The target was an SH3b domain-containing protein from Streptosporangiaceae.

Target sequence: MRLSSKTVGALALGGALAASLLSAPAASAAALPGCPAPRTANVDDGTGVMRGSFNLKTAPYAACGNVAKLHRGQVLYFHCWTRNRYGKHWVFARVKGTGTYGWMSLDNLTSIKNSRLTFCPGEDHRRG

Starting nanobody (VHH), numbered sequentially along the chain: QVQLQESGGGLVQPGGSLRLSCAASGFTGGILLSSWVRQAPGEGREWVSFIYGSDGSTYYADSVKGRFTIARDNVKNTLYLLMDSLKSDDTAVYYCAKEAPVGDDGLRLYWGQGTQVTVSS

Folding the sequences together gives this model.
């Protein structure tokens, strides 16, 4: 997200009453990572359960697009894992009972079973 | 050669406590993730807890949150799982697993041999 200041007020030309109004500098909005996603493959036999309501994502980043809103108790069948640019584990998975696929953060999952954290074949998570 | 060896399991009554240890050696790069995974009889493996090497942030499965604590001693290269308020559902073999780089090519998850925890009256 980029935080930018709107133009503050019309400049008062020569008003002796006007003190310079400096807004506090906007804290630089952290540049959001791009939305790269590795190639995927169904190579992890694990499952996990949604611990709350979170969006399934188009890429392994919270700021990226949404595929579907998931709710506590929904089961995900894992396909493969990646570490995103921030070093956090995300899994590409299918929602049980649907044909819907997407990325979910490890932090949003519980009851994680039978996963060996098998990585996706894509290249993005392997940059050193 | 990477080695992980768990210890500290045993037989304990419900409500009791145990501390598991995982001694690590042979890692040549930084450890990215250290974890405890358990497998109950007839069940698949369940991820219990992990701690990130980079910032020390932790994860706990909901079934153990508030009762189990993961901790590490980087001087001794030892990972701990402090287990309190044990229940029969905690009966399982507990494995230490650690994720670390393998050369320039990628990441590997290393596993220990496991230690048995039995919670029974």
């Amino acid at each position: 997200m980029r935080l930018s200041s709107k133009t503050v007020g019309a400049l008062a030309l020569g008003g002796a009453l006007a003190a310079s109004l400096l807004s506090a500098p906007a804290a630089s909005a952290a540049a959001l990572p791009g939305c790269p996603a590795p190639r995927t493959a169904n190579v992890d036999d694990g499952t996990g359960v949604m611990r709350g309501s979170f969006n399934l994502k188009t890429a392994p980043y919270a700021a990226c697009g949404n595929v579907a809103k998931l709710h506590r108790g929904q089961v995900l069948y894992f396909h493969c894992w990646t570490r995103n640019r921030y070093g956090k584990h995300w899994v590409f998975a299918r929602v049980k009972g649907t044909g819907t696929y997407g990325w979910m953060s490890l932090d949003n999952l519980t009851s994680i079973k039978n996963s060996r954290l098998t990585f996706c074949p894509g290249e993005d998570h392997r940059r050193g | 050669q990477v080695q992980l060896q768990e210890s500290g399991g045993g037989l304990v009554q419900p409500g009791g406590s145990l501390r598991l240890s995982c001694a690590a050696s042979g890692f040549t790069g930084g450890i990215l993730l250290s974890s405890w995974v358990r497998q109950a009889p007839g069940e698949g493996r369940e991820w219990v807890s992990f701690i990130y090497g980079s910032d020390g942030s932790t994860y706990y499965a909901d079934s153990v949150k508030g009762r189990f604590t993961i901790a590490r001693d980087n001087v001794k290269n030892t990972l701990y799982l402090l287990m309190d308020s044990l229940k029969s559902d905690d009966t399982a073999v507990y494995y230490c697993a650690k994720e670390a780089p393998v050369g320039d090519d990628g990441l590997r998850l290393y596993w220990g041999q496991g230690t048995q925890v039995t919670v029974s009256s």

All structures and substitution effects described here came from computation, and none was measured in the laboratory.

## Variant 1: position 59

The CDR2 substitution p.Tyr59Leu was predicted to be highly beneficial. Tyr59 had donated a hydrogen bond to the backbone of target Leu109, whereas leucine rested against target Leu106 and Asp107. A compact, nonpolar side chain apparently suited this surface better than a long aromatic one, even though binder Tyr52 lost its hydrogen bond to the side chain of target His89. This variant became the template, the design on which further substitutions were made.

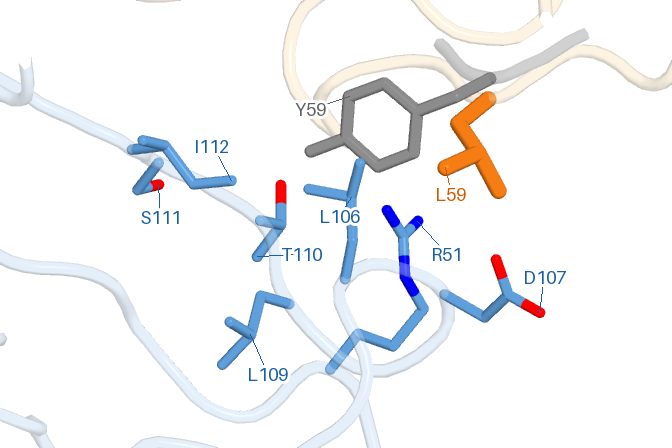
The substitution p.Tyr59Leu, with the old side chain in gray, the new one in orange and target residues, including Leu106, Asp107 and Leu109, in blue. In every panel, a dashed line is a polar contact in that particular model; the text goes by what most predictions agree on, which may be fewer bonds.

## Variant 2: position 105

With p.Asp105Gly in CDR3, the modelled interaction got stronger. Asp105 had only grazed target Arg127, and glycine made similarly faint contact with target His125 and Arg126. These contacts did not explain the gain, although glycine's flexibility may have let the loop settle more comfortably. Gly105 was carried forward.

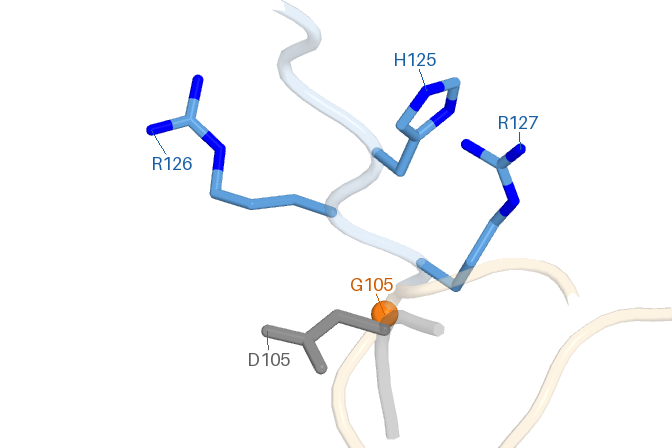
Binder p.Asp105Gly beside target His125, Arg126 and Arg127.

## Variant 3: positions 32 and 99

The pair p.Leu32Phe/p.Glu99Leu was predicted to be neutral. In CDR1, phenylalanine lay against target Arg83 as leucine had. In CDR3, Leu99 stayed on target Phe119 but could not reproduce glutamate's hydrogen bond to target His89. Binder Tyr52 exchanged its hydrogen bond to the His89 backbone for one to target Asp107, and binder Gly105 gained a main-chain hydrogen bond with target His125. Gains and losses may have balanced, and the template was kept.

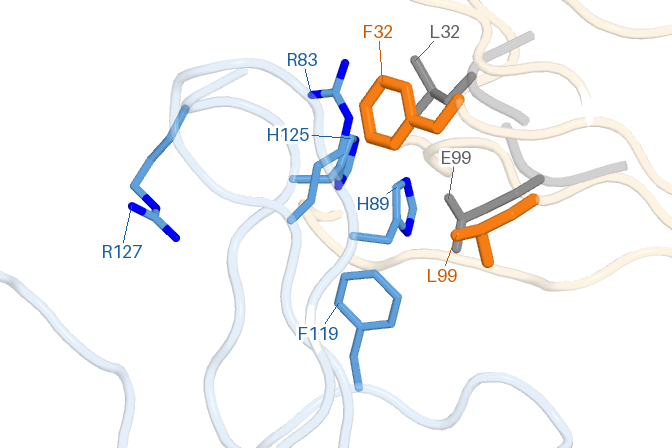
Binder p.Leu32Phe/p.Glu99Leu with target Arg83, His89, Phe119 and His125.

## Variant 4: position 59

The variant p.Leu59Ala ranked far worse than the template. Alanine made no persistent contact where leucine had covered target Leu106 and Asp107, and binder Trp47 also lost its packing against target Ser115. A methyl group was probably too short to fill this site, which suggested that leucine had contributed useful packing of its own. Leu59 stayed.

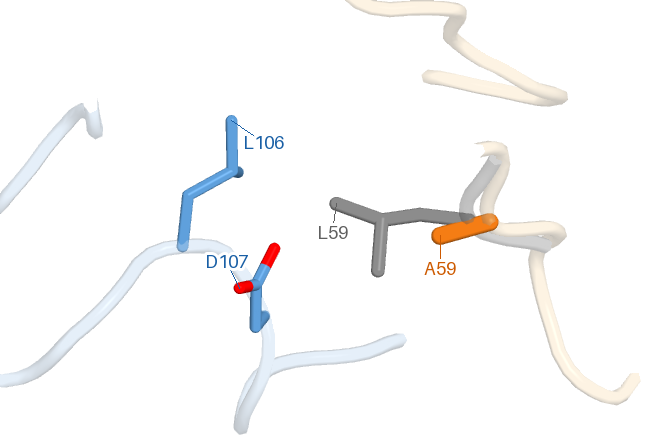
Binder p.Leu59Ala opposite target Leu106 and Asp107.

## Variant 5: positions 99 and 109

Together, p.Glu99Tyr/p.Leu109Gln were predicted to destabilize the complex greatly. Tyr99 retained contact with target Phe119 but lost the hydrogen bond to target His89. Binder Leu109 had leaned on target Arg116, while the polar glutamine merely brushed Arg116 and Leu117. Binder Tyr52 also gave up packing on His89 and gained a hydrogen bond to target Asp107. Either extra bulk at 99 or reduced nonpolar contact at 109 could have been responsible, and neither substitution was kept.

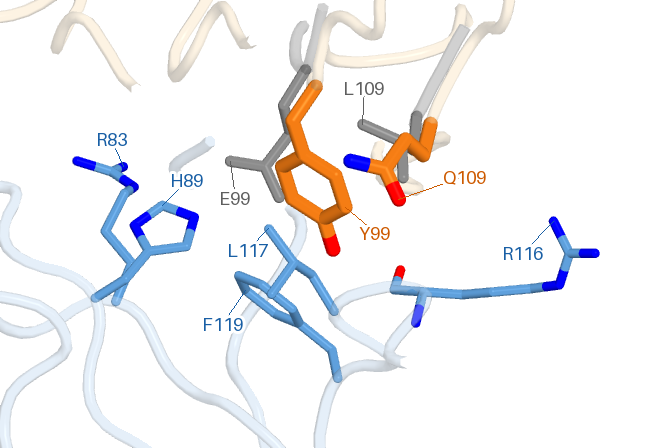
Binder p.Glu99Tyr/p.Leu109Gln with target His89, Arg116, Leu117 and Phe119.

## Variant 6: positions 32 and 107

The combination p.Leu32Asp/p.Leu107Tyr was predicted to be strongly deleterious. In the template, binder Leu32 had contacted target Arg83, and binder Leu107 had contacted target Phe119. The variant could not be placed reliably on the target, so its contacts were unknown. Aspartate beside arginine might look attractive, but it also removes nonpolar surface that can lie along the arginine's carbon chain. Its effect could not be separated from that of Tyr107, and both were discarded.

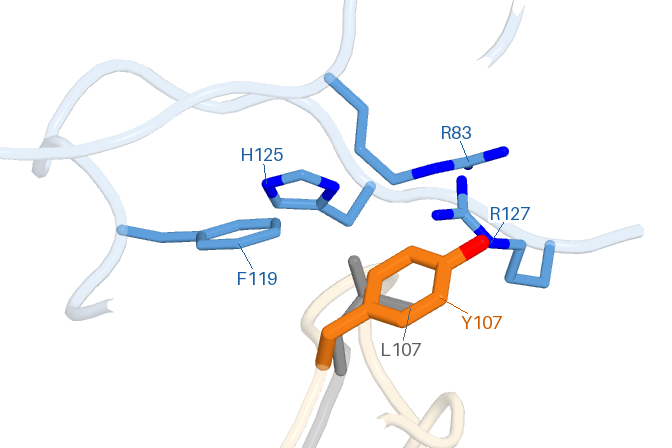
Binder p.Leu107Tyr, superimposed on the template's pose, near target Arg83, Phe119 and His125.

## Variant 7: positions 59 and 106

Introducing p.Leu59Ile/p.Gly106Asn was predicted to stabilize the complex. Isoleucine preserved the packing against target Leu106 and Asp107, while asparagine, like glycine, only skimmed target His125. Binder Tyr52 traded its packing on target His89 for a renewed hydrogen bond to that side chain. Isoleucine's different branching may have improved the fit, but neither substitution was tested alone. Both entered the template.

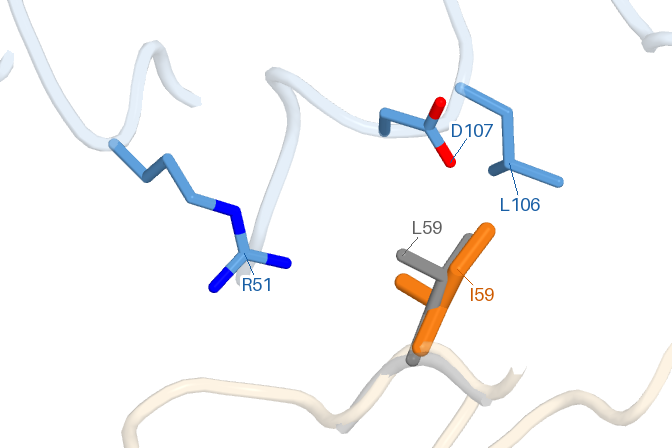
Binder p.Leu59Ile near target Arg51, Leu106 and Asp107.

## Variant 8: position 59

The modelled interaction got much weaker with p.Ile59Phe. Phenylalanine still touched target Asp107 but no longer packed against target Leu106. Packing was also lost between binder Trp47 and target Ser115, and between binder Glu99 and target Phe119. Hydrophobicity alone therefore seemed insufficient: a flat, rigid ring probably fitted less well than a branched chain. The template retained Ile59.

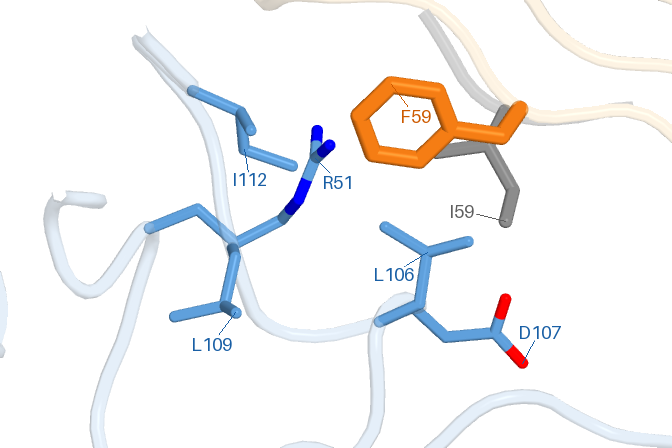
Binder p.Ile59Phe among target Leu106, Asp107, Leu109 and Ile112.

## Variant 9: positions 59 and 99

Against the template, p.Ile59Tyr/p.Glu99Leu ranked far worse. Tyrosine touched target Leu109 and bonded to its backbone, at the expense of packing on target Leu106 and Asp107. Leu99 remained against target His89 and Phe119, but the hydrogen bonds to His89 from both position 99 and binder Tyr52 disappeared, with Tyr52 bonding to target Asp107 instead. Variants 1 and 3 made Tyr59 the likelier cause, without excluding a contribution from Leu99. The template did not change.

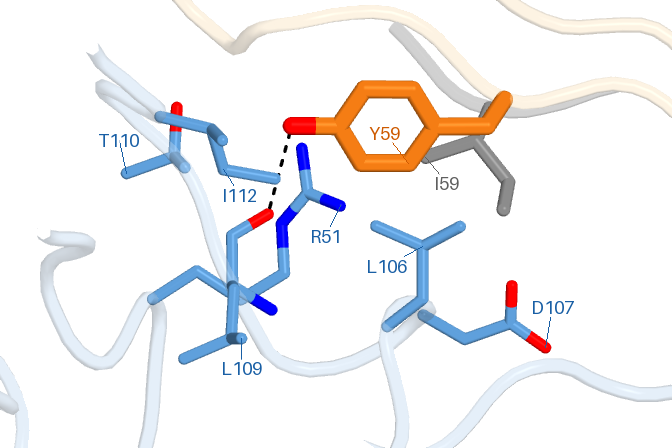
Binder p.Ile59Tyr with target Leu106, Asp107 and Leu109.

## Variant 10: positions 33 and 57

A large destabilization was predicted for p.Leu33Tyr/p.Ser57Thr. Binder Leu33 had sat against target His89, and binder Ser57 had formed a hydrogen bond with target Lys88. No trustworthy arrangement of the new complex emerged. Both replacements added bulk near these adjacent target residues, so crowding was plausible, but there were no reliable contacts to confirm it. Neither was carried forward.

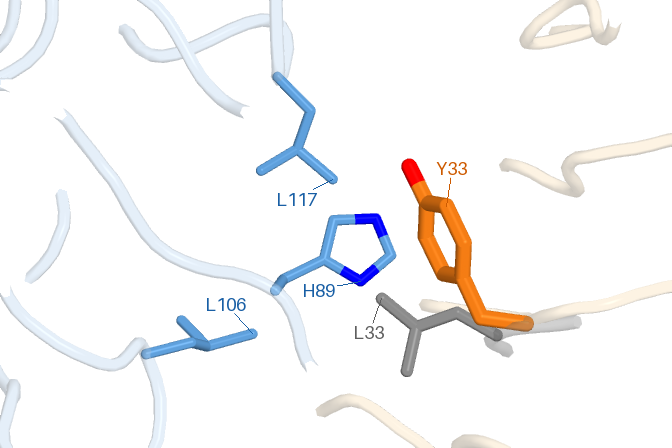
Binder p.Leu33Tyr with target His89, Leu106 and Leu117.

## Variant 11: positions 99 and 107

The CDR3 variant p.Glu99Leu/p.Leu107Val ranked about level with the template. Leu99 kept contact with target Phe119 but lost both packing and hydrogen bonding with target His89. Val107 also held on to Phe119 and reached target His125, which gained a main-chain hydrogen bond with binder Gly105. Binder Tyr52 replaced its bond to the His89 side chain with packing there and a bond to target Asp107. As in variant 3, new contacts may have compensated for the missing glutamate. The template stood.

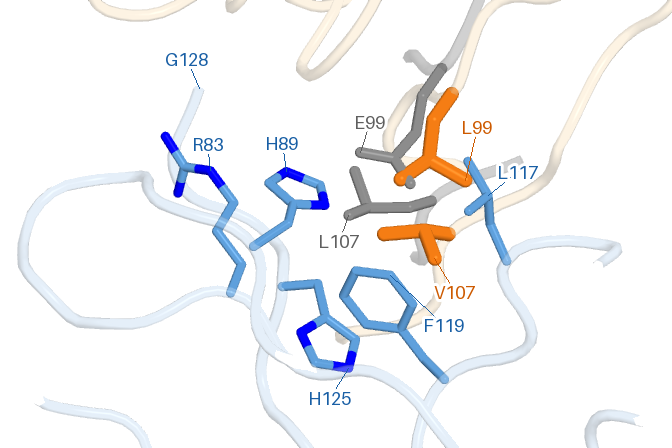
Binder p.Glu99Leu/p.Leu107Val near target His89, Phe119 and His125.

## Variant 12: positions 59 and 106

The substitutions p.Ile59Tyr/p.Asn106Ser were predicted to be highly deleterious. Tyr59 again engaged target Leu109 in place of Leu106 and Asp107. Binder Phe50 lost contact with target Ile112, although binder Tyr52 gained packing on target His89. Ser106 remained as marginal to target His125 as asparagine had been, so tyrosine was again the more probable culprit. Neither substitution was adopted.

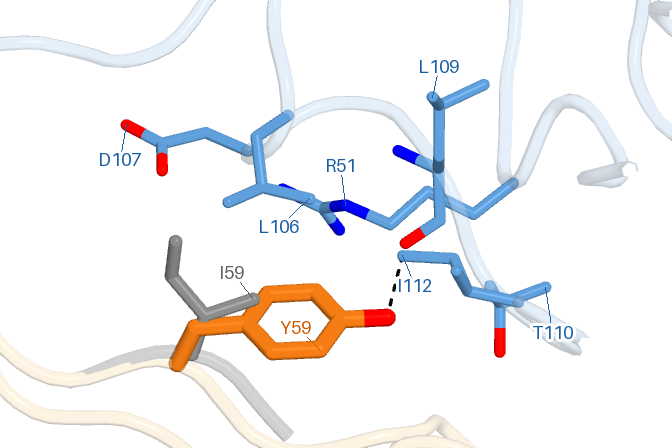
Binder p.Ile59Tyr beside target Leu106, Asp107, Leu109 and Ile112.

## Variant 13: position 106

The predicted effect of p.Asn106Tyr was neutral. Where asparagine had scarcely reached target His125, tyrosine lay against both Asp124 and His125. Additional contact thus brought no evident gain, perhaps because this part of CDR3 was peripheral to the interface. Asn106 remained in the template.

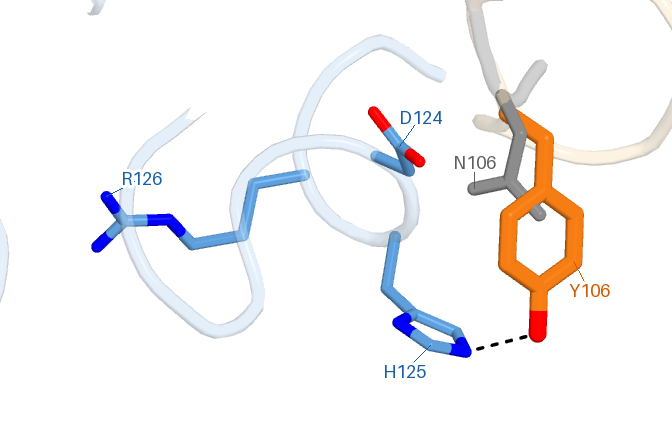
Binder p.Asn106Tyr alongside target Asp124, His125 and Arg126.

## Variant 14: position 52

With p.Tyr52Phe in CDR2, the modelled interaction became far weaker. Tyr52 had rested on target Lys88 and formed hydrogen bonds with the backbone and side chain of target His89. Phenylalanine lost these interactions and settled against His89 and target Leu106, while binder Glu46 gained contact with target Lys113. Because the two side chains differ only by a hydroxyl group, that group's hydrogen bonding was probably important. Tyr52 was retained.

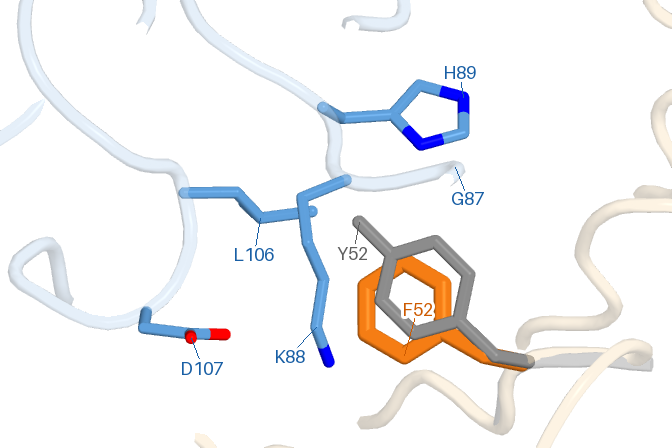
Binder p.Tyr52Phe with target Lys88, His89 and Leu106.

## Variant 15: position 32

The substitution p.Leu32Tyr left the modelled interaction essentially unchanged. Tyrosine lay against target Arg83, as leucine and phenylalanine had done before it. This contact seemed to accept either an aliphatic or an aromatic side chain, and the template kept Leu32.

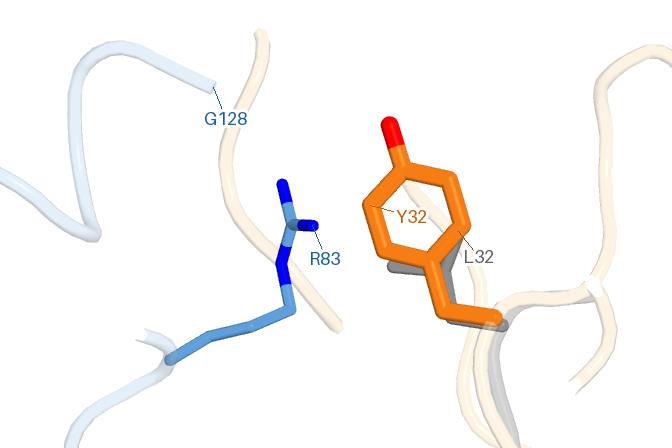
Binder p.Leu32Tyr near target Arg83 and Gly128.

## Variant 16: positions 52 and 55

The CDR2 pair p.Tyr52Phe/p.Asp55Tyr was predicted to destabilize the complex severely. It removed both the hydroxyl directed at target His89 and the carboxylate that had formed a salt bridge with target Lys88. The binder's placement was too uncertain for new contacts to be read. Since p.Tyr52Phe alone had already ranked far worse, the cost of losing Asp55 remained unknown. The variant was set aside.

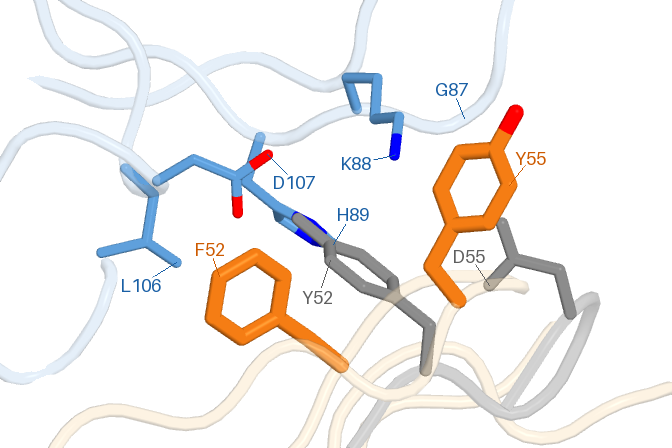
Binder p.Tyr52Phe/p.Asp55Tyr with target Gly87, Lys88 and His89.

## The resulting design

The best design overall was variant 7, which carried p.Tyr59Ile/p.Asp105Gly/p.Gly106Asn relative to the starting nanobody. It ranked far better than the start, and its interface was predicted with confidence.

Final sequence: QVQLQESGGGLVQPGGSLRLSCAASGFTGGILLSSWVRQAPGEGREWVSFIYGSDGSTIYADSVKGRFTIARDNVKNTLYLLMDSLKSDDTAVYYCAKEAPVGDGNLRLYWGQGTQVTVSS

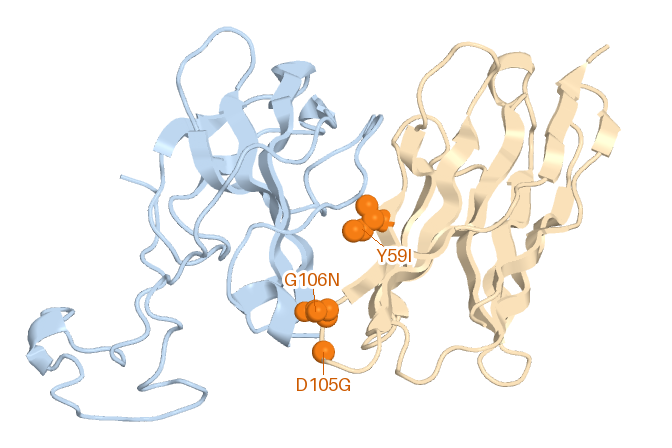
The whole final complex, with the target in pale blue, the binder in pale orange and the side chains that differ from the start as orange spheres.

## What the predictions favored

The clearest preferences lay in CDR2. Binder position 59 favored a branched aliphatic side chain, isoleucine or leucine, against target Leu106 and Asp107. Position 52 favored tyrosine, with its hydroxyl available to target His89. Nearby, binder Asp55 and Ser57 gave target Lys88 charged and polar partners, and binder Leu33 covered His89, although none of these was tested alone.

The framework also carried much of the modelled interface but was never varied. Binder Arg45 and Trp47 paired through their backbones with target Asn114 and Ile112, respectively. Trp47 also lay against target Ile112, Ser115 and Leu117, and binder Asp62 formed a salt bridge with target Arg51.

Elsewhere on the binder, glycine was preferred to aspartate at 105, while positions 32 and 106 accepted aromatic residues without benefit. Leucine at 99 and valine at 107 were tolerated together, both still touching target Phe119.

The predictions argued against alanine or an aromatic ring at 59 and against removing the hydroxyl at 52. They also disfavored p.Glu99Tyr/p.Leu109Gln, p.Leu32Asp/p.Leu107Tyr and p.Leu33Tyr/p.Ser57Thr, each judged only as a pair. Above all, they favored a binder that combined well-shaped aliphatic packing at target Leu106 with polar partners for target Lys88 and His89.